Client: A single tryptophan stands out in this largely helical site on a bacterial acyl carrier protein.
The target sequence is: MSASQQPPTSSADATAREISEWLKKYMSELLSLPASDINTATTFDRYGLDSSAAVGMTGDLGDWLGIEVDTAAPYEHPTIEKLSRALASDKRLLARRAAQAGKATGS
My starting nanobody is: QVQLQESGGGLVQAGGSLRLSCAASGNISSDVLMGWYRQAPGKEREFVAGIMGDIEIYADSVKGRFTISRDNAKNTVYLQMNSLKPEDTAVYYCAALEGLPARVYWGQGTQVTVSS

In silico complex, binder last:
Amino acid sequence: MSASQQPPTSSADATAREISEWLKKYMSELLSLPASDINTATTFDRYGLDSSAAVGMTGDLGDWLGIEVDTAAPYEHPTIEKLSRALASDKRLLARRAAQAGKATGS
Amino acid sequence: QVQLQESGGGLVQAGGSLRLSCAASGNISSDVLMGWYRQAPGKEREFVAGIMGDIEIYADSVKGRFTISRDNAKNTVYLQMNSLKPEDTAVYYCAALEGLPARVYWGQGTQVTVSS
Repeated sequence: MSASQQPPTSSADATAREISEWLKKYMSELLSLPASDINTATTFDRYGLDSSAAVGMTGDLGDWLGIEVDTAAPYEHPTIEKLSRALASDKRLLARRAAQAGKATGS
Repeated sequence: QVQLQESGGGLVQAGGSLRLSCAASGNISSDVLMGWYRQAPGKEREFVAGIMGDIEIYADSVKGRFTISRDNAKNTVYLQMNSLKPEDTAVYYCAALEGLPARVYWGQGTQVTVSS
């Protein structure tokens, strides 16, 4: 364990990690596997994600993020890693999170 | 630790322009979301504009009037404020947002007052 000397983490990198962890948990529950067994570079297709599950996943993901996630997104970005990075750079998500960061939260 | 220094605030008549600057004391990657926020008397602090790489984000109330830009060589972010209105009167804060939403580095603020 070492004290961090690293430069400030990019905003997109931190958001991508958060989304990746959410997706790992989601796939873990969907597949009945430990989250540690979910490989973020394996395609959703290789995990057997069908169109019904993709609609459910993008719906739940959008509800969590506060933006509409296209049901095609897991096909356009076919791994947890790729989907997480694509969403982390989404302008709508960045704007929503920037707005939240400026407010005193508690609601 | 990053420190942010705002400058360029002041008193201006409605319809006028101001350019705010935010100089960072440390090197900040262009992938860090840098932003401007403002707080008017009796109101909550609100987001105004942000920049990360080539991505520019604006609050609806300022779109078309304000432009954010960045000079990476000078480690400085600018807010060009045109067509100013009395309702733009506020203390304007520069911010660096690391790991959204985890950590925000705030400047000390600069007063902008728009008289009618």

Consultant: Every structure and binding change we discuss is computed, with nothing measured at the bench. Numbering runs sequentially along each chain rather than following an antibody scheme.

Client: In the model, does N27R+L33G+I57V tighten or loosen the complex?

Consultant: It loosens the modelled complex greatly, so the starting design remains the current lead. Originally, binder N27 in CDR1 grazes target P8, the L33 backbone hydrogen-bonds to target S11, and I57 in CDR2 rests against target K91, L94 and A95. The variant cannot be placed reliably, so the cause is unclear.

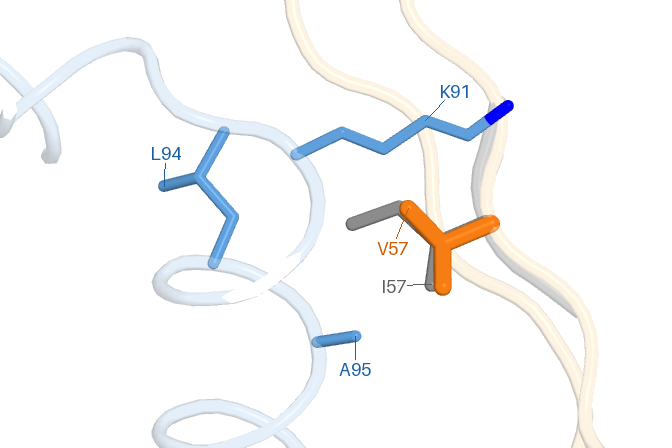
I57V overlaid on the earlier pose, with the old side chain gray, the new one orange, and target K91, L94 and A95 blue. These views use one predicted model apiece and draw its polar contacts as dashes; only those that persist from model to model count as bonds in the text.

Client: What does M52K do to affinity?

Consultant: It raises predicted affinity and becomes the current lead. In CDR2, methionine lies against target A12 and L94. Lysine keeps the L94 contact, forms a salt bridge with target D13 and hydrogen-bonds to target S89. Its hydrocarbon stem and charged tip probably suit this mixed surface, although the pose shifts and backbone bonds to target S11 disappear.

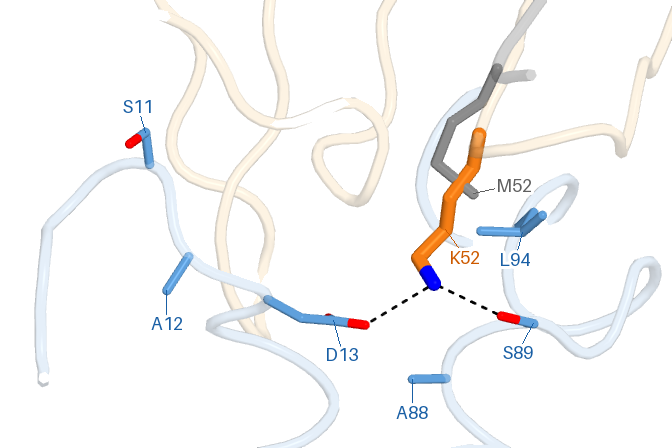
M52K with target A12, D13, S89 and L94.

Client: Is the binder worse after G53N+E98D?

Consultant: No, it is predicted to bind better, and both substitutions carry forward. Binder position 53 makes no lasting contact either way. In CDR3, E98 only brushes the target, whereas D98 hydrogen-bonds to the target A14 backbone, despite the nearby negative charge of target D13. Binder D31, V32 and G99 also gain contacts with D13. The shorter acid may seat the loop better, but neither substitution is tested alone.

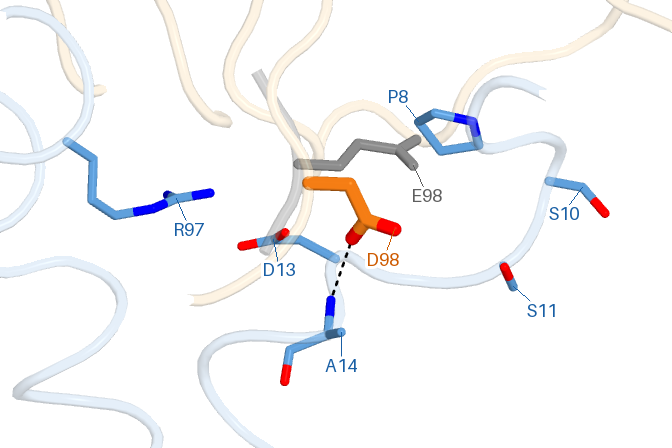
E98D with target S11, D13, A14 and R97.

Client: Tell me whether A102G gains or loses affinity.

Consultant: It loses a great deal of predicted affinity and is dropped. This CDR3 alanine skims target R97 and A101, while glycine skims only R97. Contacts around target D13 rearrange, but these small changes do not explain so large a loss.

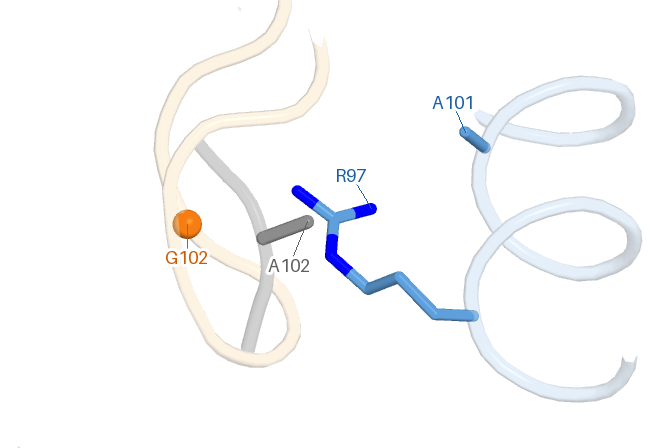
A102G with target R97 and A101.

Client: Would L33I hurt the binder's grip?

Consultant: Yes, it is expected to weaken it sharply, so leucine stays. Both side chains touch target L94 from CDR1, but binder V32 loses target D13 and binder K52 loses target S89. Isoleucine branches closer to the backbone, which may nudge its neighbours.

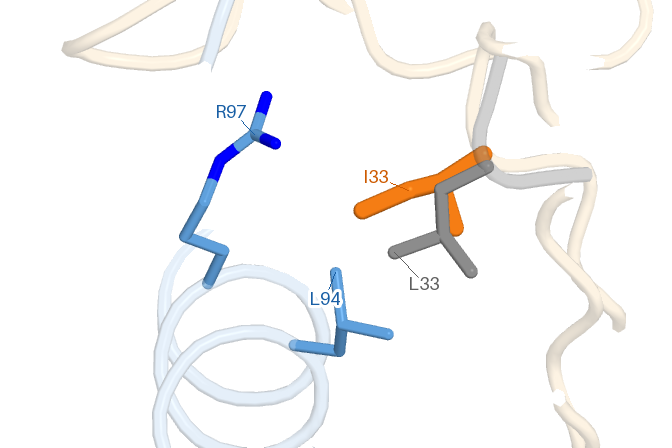
L33I with target L94 and R97.

Client: Can you tell me whether L100F+A102Q+V104P damages the interface?

Consultant: Yes, predicted binding suffers badly, and the current lead stands. Binder L100 nestles among target T15, I19, W64 and R97, with its backbone bonded to target E18. Phenylalanine merely grazes target A14 and T15. Binder Q102 finds no stable partner, while P104 touches target A101 as valine does. Losing the leucine's fit is a plausible cause, though the substitutions are not separated.

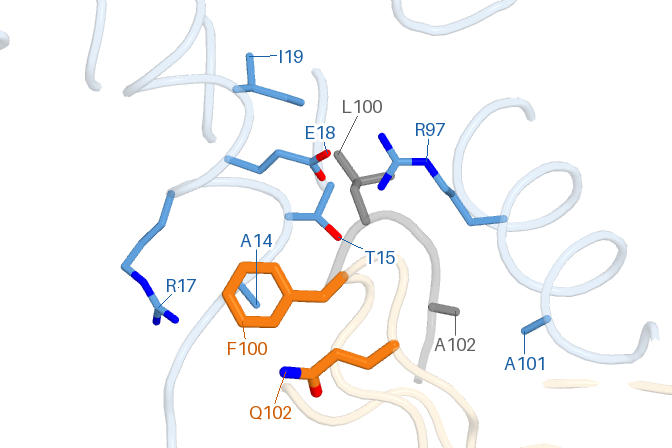
L100F+A102Q with target T15, E18, I19 and R97.

Client: Does V32T+K52E+A102G tighten or loosen the modelled complex?

Consultant: It loosens it severely in the model and is set aside. Binder T32 loses valine's contact with target D13, and binder G102 has no consistent contact. Reversing the charge at binder position 52 removes the D13 salt bridge, and in a shifted pose E52 pairs with target R97 instead. That new bridge apparently cannot offset the combined losses.

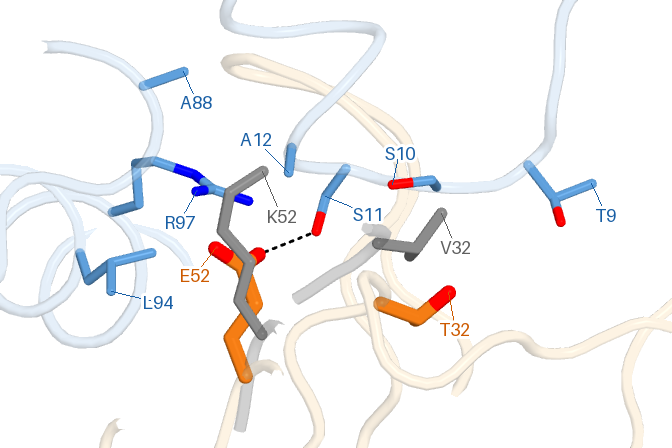
V32T+K52E with target S11, A12, L94 and R97.

Client: How does S29T+V104I affect affinity?

Consultant: It lowers predicted affinity steeply, so neither is kept. Binder position 29 loses faint contacts with target T9, S11 and A12, while binder position 104 still meets target A101. Binder V32 again loses target D13, but the contacts offer little explanation for the size of the drop.

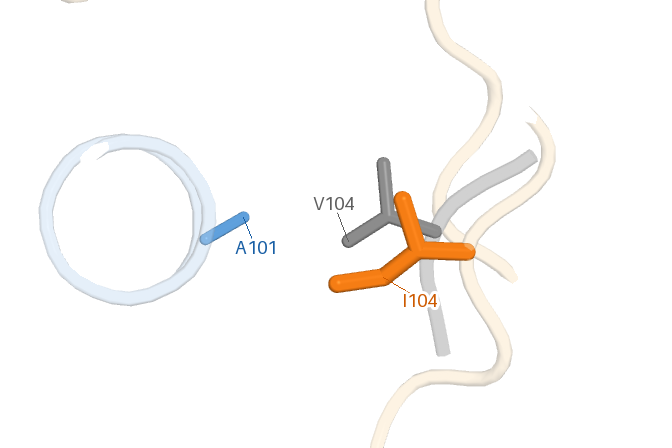
V104I with target A101.

Client: Is D98E+G99D a worse binder than the current lead?

Consultant: Yes, far worse by prediction, and it is discarded. Binder E98 gives up the hydrogen bond to target A14. Binder G99 bonds through its backbone to target D13 and R97, whereas D99 bonds to target T15 in a shifted pose. This stretch of CDR3 may need small residues to lie close to the target.

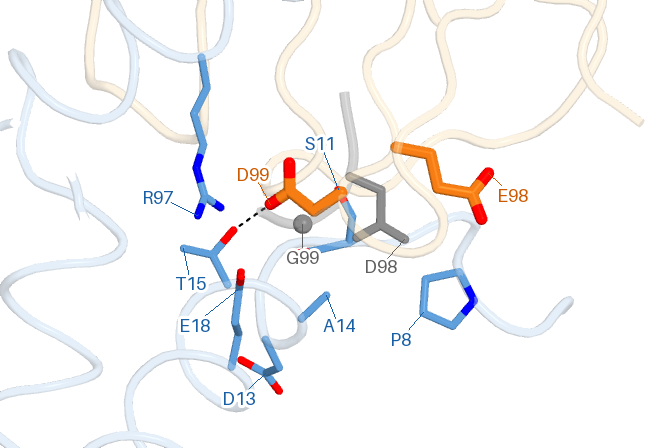
D98E+G99D with target D13, A14, T15 and R97.

Client: Does V32T+P101F+A102G gain or lose affinity?

Consultant: It gains predicted affinity and becomes the current lead. Binder P101 has no regular partner, but F101 lies against target W64 and E18 and makes a backbone hydrogen bond to E18. The pose shifts, the binder G102 backbone bonds to target R97, and binder T32 lets go of target D13. Since A102G alone is harmful, its effect seems to depend on its companions; perhaps glycine helps the loop accommodate the new ring.

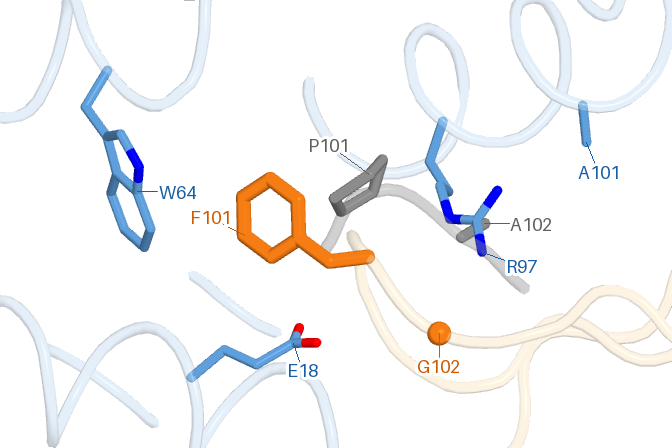
P101F+A102G with target E18, W64, R97 and A101.

Client: Would K52M+F101Y+V104T weaken the grip?

Consultant: Yes, the modelled grip weakens, so the current lead holds. Binder M52 keeps touching target L94 but loses the salt bridge to target D13 and a hydrogen bond to the target A88 backbone. Binder Y101 preserves phenylalanine's contacts and adds a hydrogen bond to target W64, while T104 remains peripheral. Given the earlier M52K round, losing lysine is the likeliest cause.

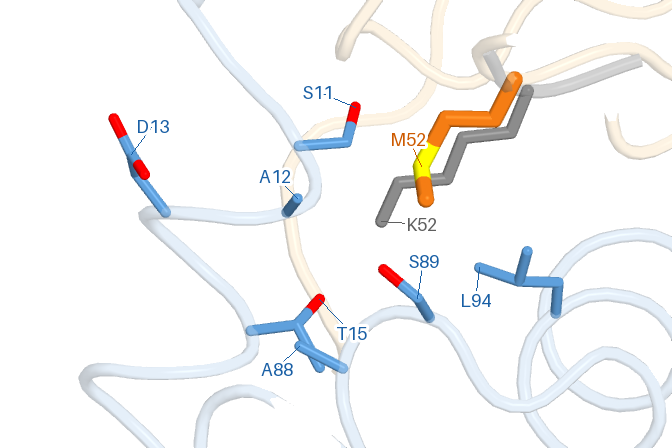
K52M with target D13, A88, S89 and L94.

Client: Does G99K damage the interface?

Consultant: Yes, computed binding suffers, and glycine stays. Lysine retains the backbone bond to target R97 and leans on target E18, but binder F101 stops packing against E18. The two side chains may compete for the same space.

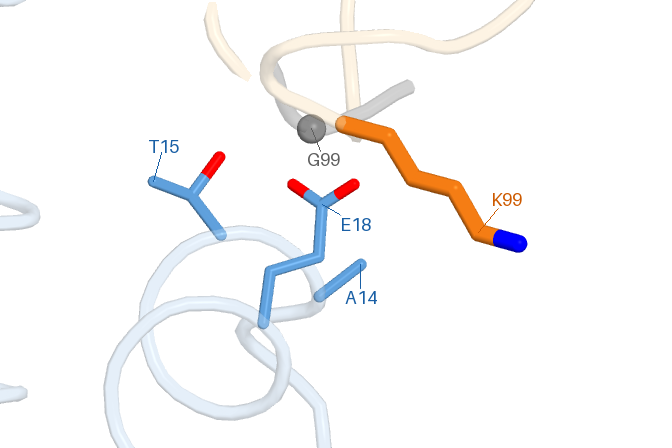
G99K with target A14, T15 and E18.

Client: Is the complex tighter or looser with G102R?

Consultant: It is much looser in the model, so arginine is rejected. It forms a salt bridge with target E18 but forfeits glycine's backbone bond to target R97. Binder L33 and L97 also come away from R97, suggesting that holding this target arginine matters more than the added charge pair.

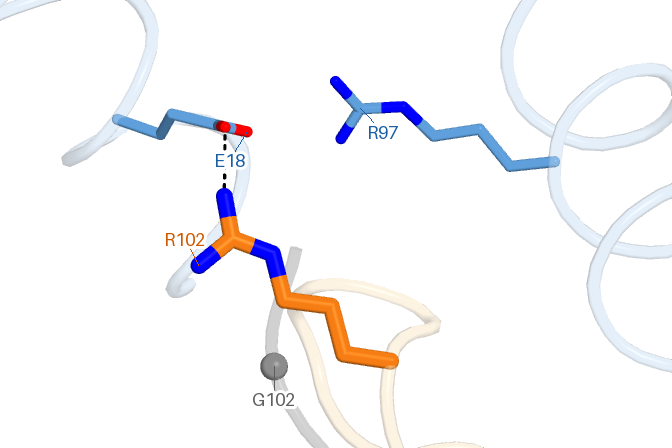
G102R with target E18 and R97.

Client: What happens to affinity with L97G+R103H?

Consultant: Predicted affinity falls heavily, and the current lead is unchanged. Binder L97 rests on target R97 and A101, and binder R103 brushes R97; neither replacement keeps a steady contact. Binder L33 also loses its packing, and binder L100 its backbone bond to R97. Removing the leucine probably leaves a gap that unsettles its neighbours, though histidine may contribute.

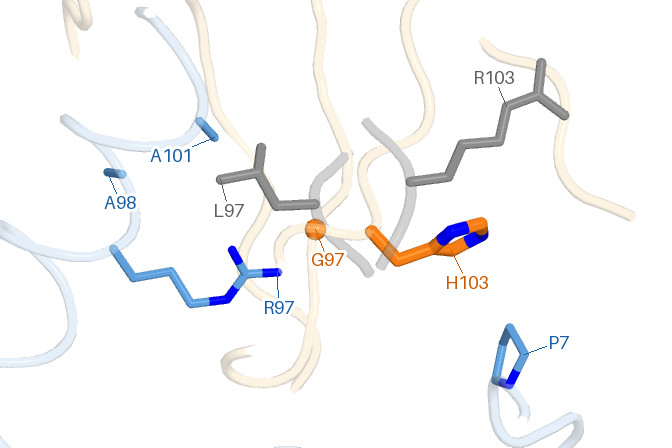
L97G+R103H with target R97, A98 and A101.

Client: Does I55Y+F101H+G102T make a worse binder?

Consultant: Yes, it is predicted to bind far worse, and none is retained. In CDR2, Y55 keeps isoleucine's contacts with target K91 and L94 but loses S89. Binder H101 scarcely reaches target E18 and W64, while T102 preserves the backbone bond to target R97. Poorer packing in both loops may be responsible.

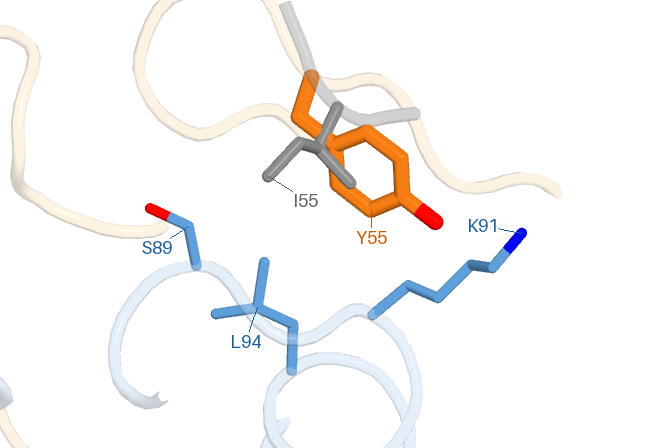
I55Y with target S89, K91 and L94.

Client: Tell me whether R103D gains or loses affinity.

Consultant: Neither; predicted affinity is about the same, so the current lead keeps arginine. Either residue at this CDR3 position only grazes target R97, which probably explains why reversing the charge matters so little.

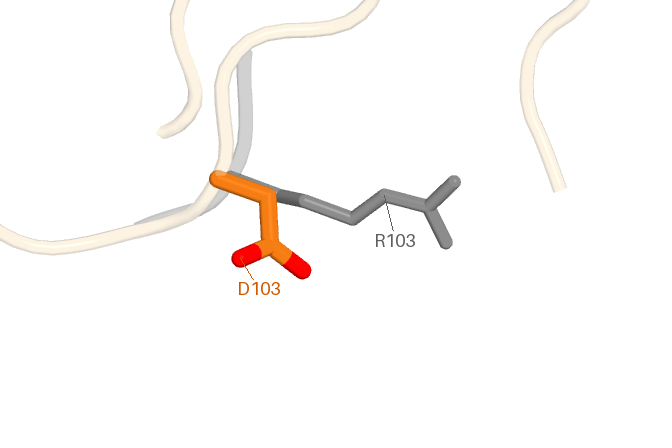
R103D, with no target residue near enough to draw.

Client: Which design is best overall?

Consultant: The one carrying V32T+M52K+G53N+E98D+P101F+A102G. It is predicted to bind far better than the starting nanobody, with a confidently modelled interface.
Its sequence is: QVQLQESGGGLVQAGGSLRLSCAASGNISSDTLMGWYRQAPGKEREFVAGIKNDIEIYADSVKGRFTISRDNAKNTVYLQMNSLKPEDTAVYYCAALDGLFGRVYWGQGTQVTVSS

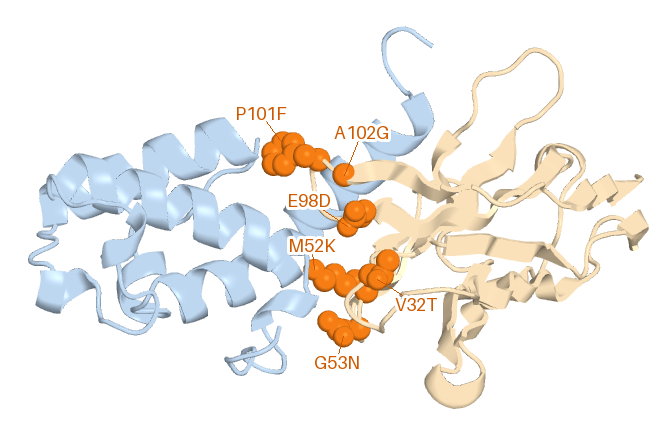
The whole final complex, with the target pale blue, the binder pale orange, and side chains that differ from the start as orange spheres.

Client: So what does this target want from a binder?

Consultant: The predictions favor lysine at binder position 52, pairing with target D13 while lying against target L94. This is the only gain traced to a single substitution. Around it, the favored design covers the target's C-terminal helical region with hydrophobic and aromatic side chains: binder L33, I55 and I57 meet target L94, framework Y37 and F47 meet target A98, and binder L97 meets target R97 and A101. The framework pair is never varied, so its role rests on contacts alone.

In CDR3, the predictions favor a short acid at 98, leucine at 100 against target T15, L93 and R97, and phenylalanine at 101 against target E18 and W64. Glycines at binder positions 99 and 102 flank that pair and bond to target R97 through their backbones. Most of these preferences come from combined substitutions, and glycine at 102 is favored only alongside T32 and F101.

The predictions argue against isoleucine at binder position 33, charged side chains in place of those two glycines, and combinations that remove binder K52, L97 or L100. They also advise against accepting a new salt bridge or hydrogen bond at the cost of established contacts with target D13 and R97.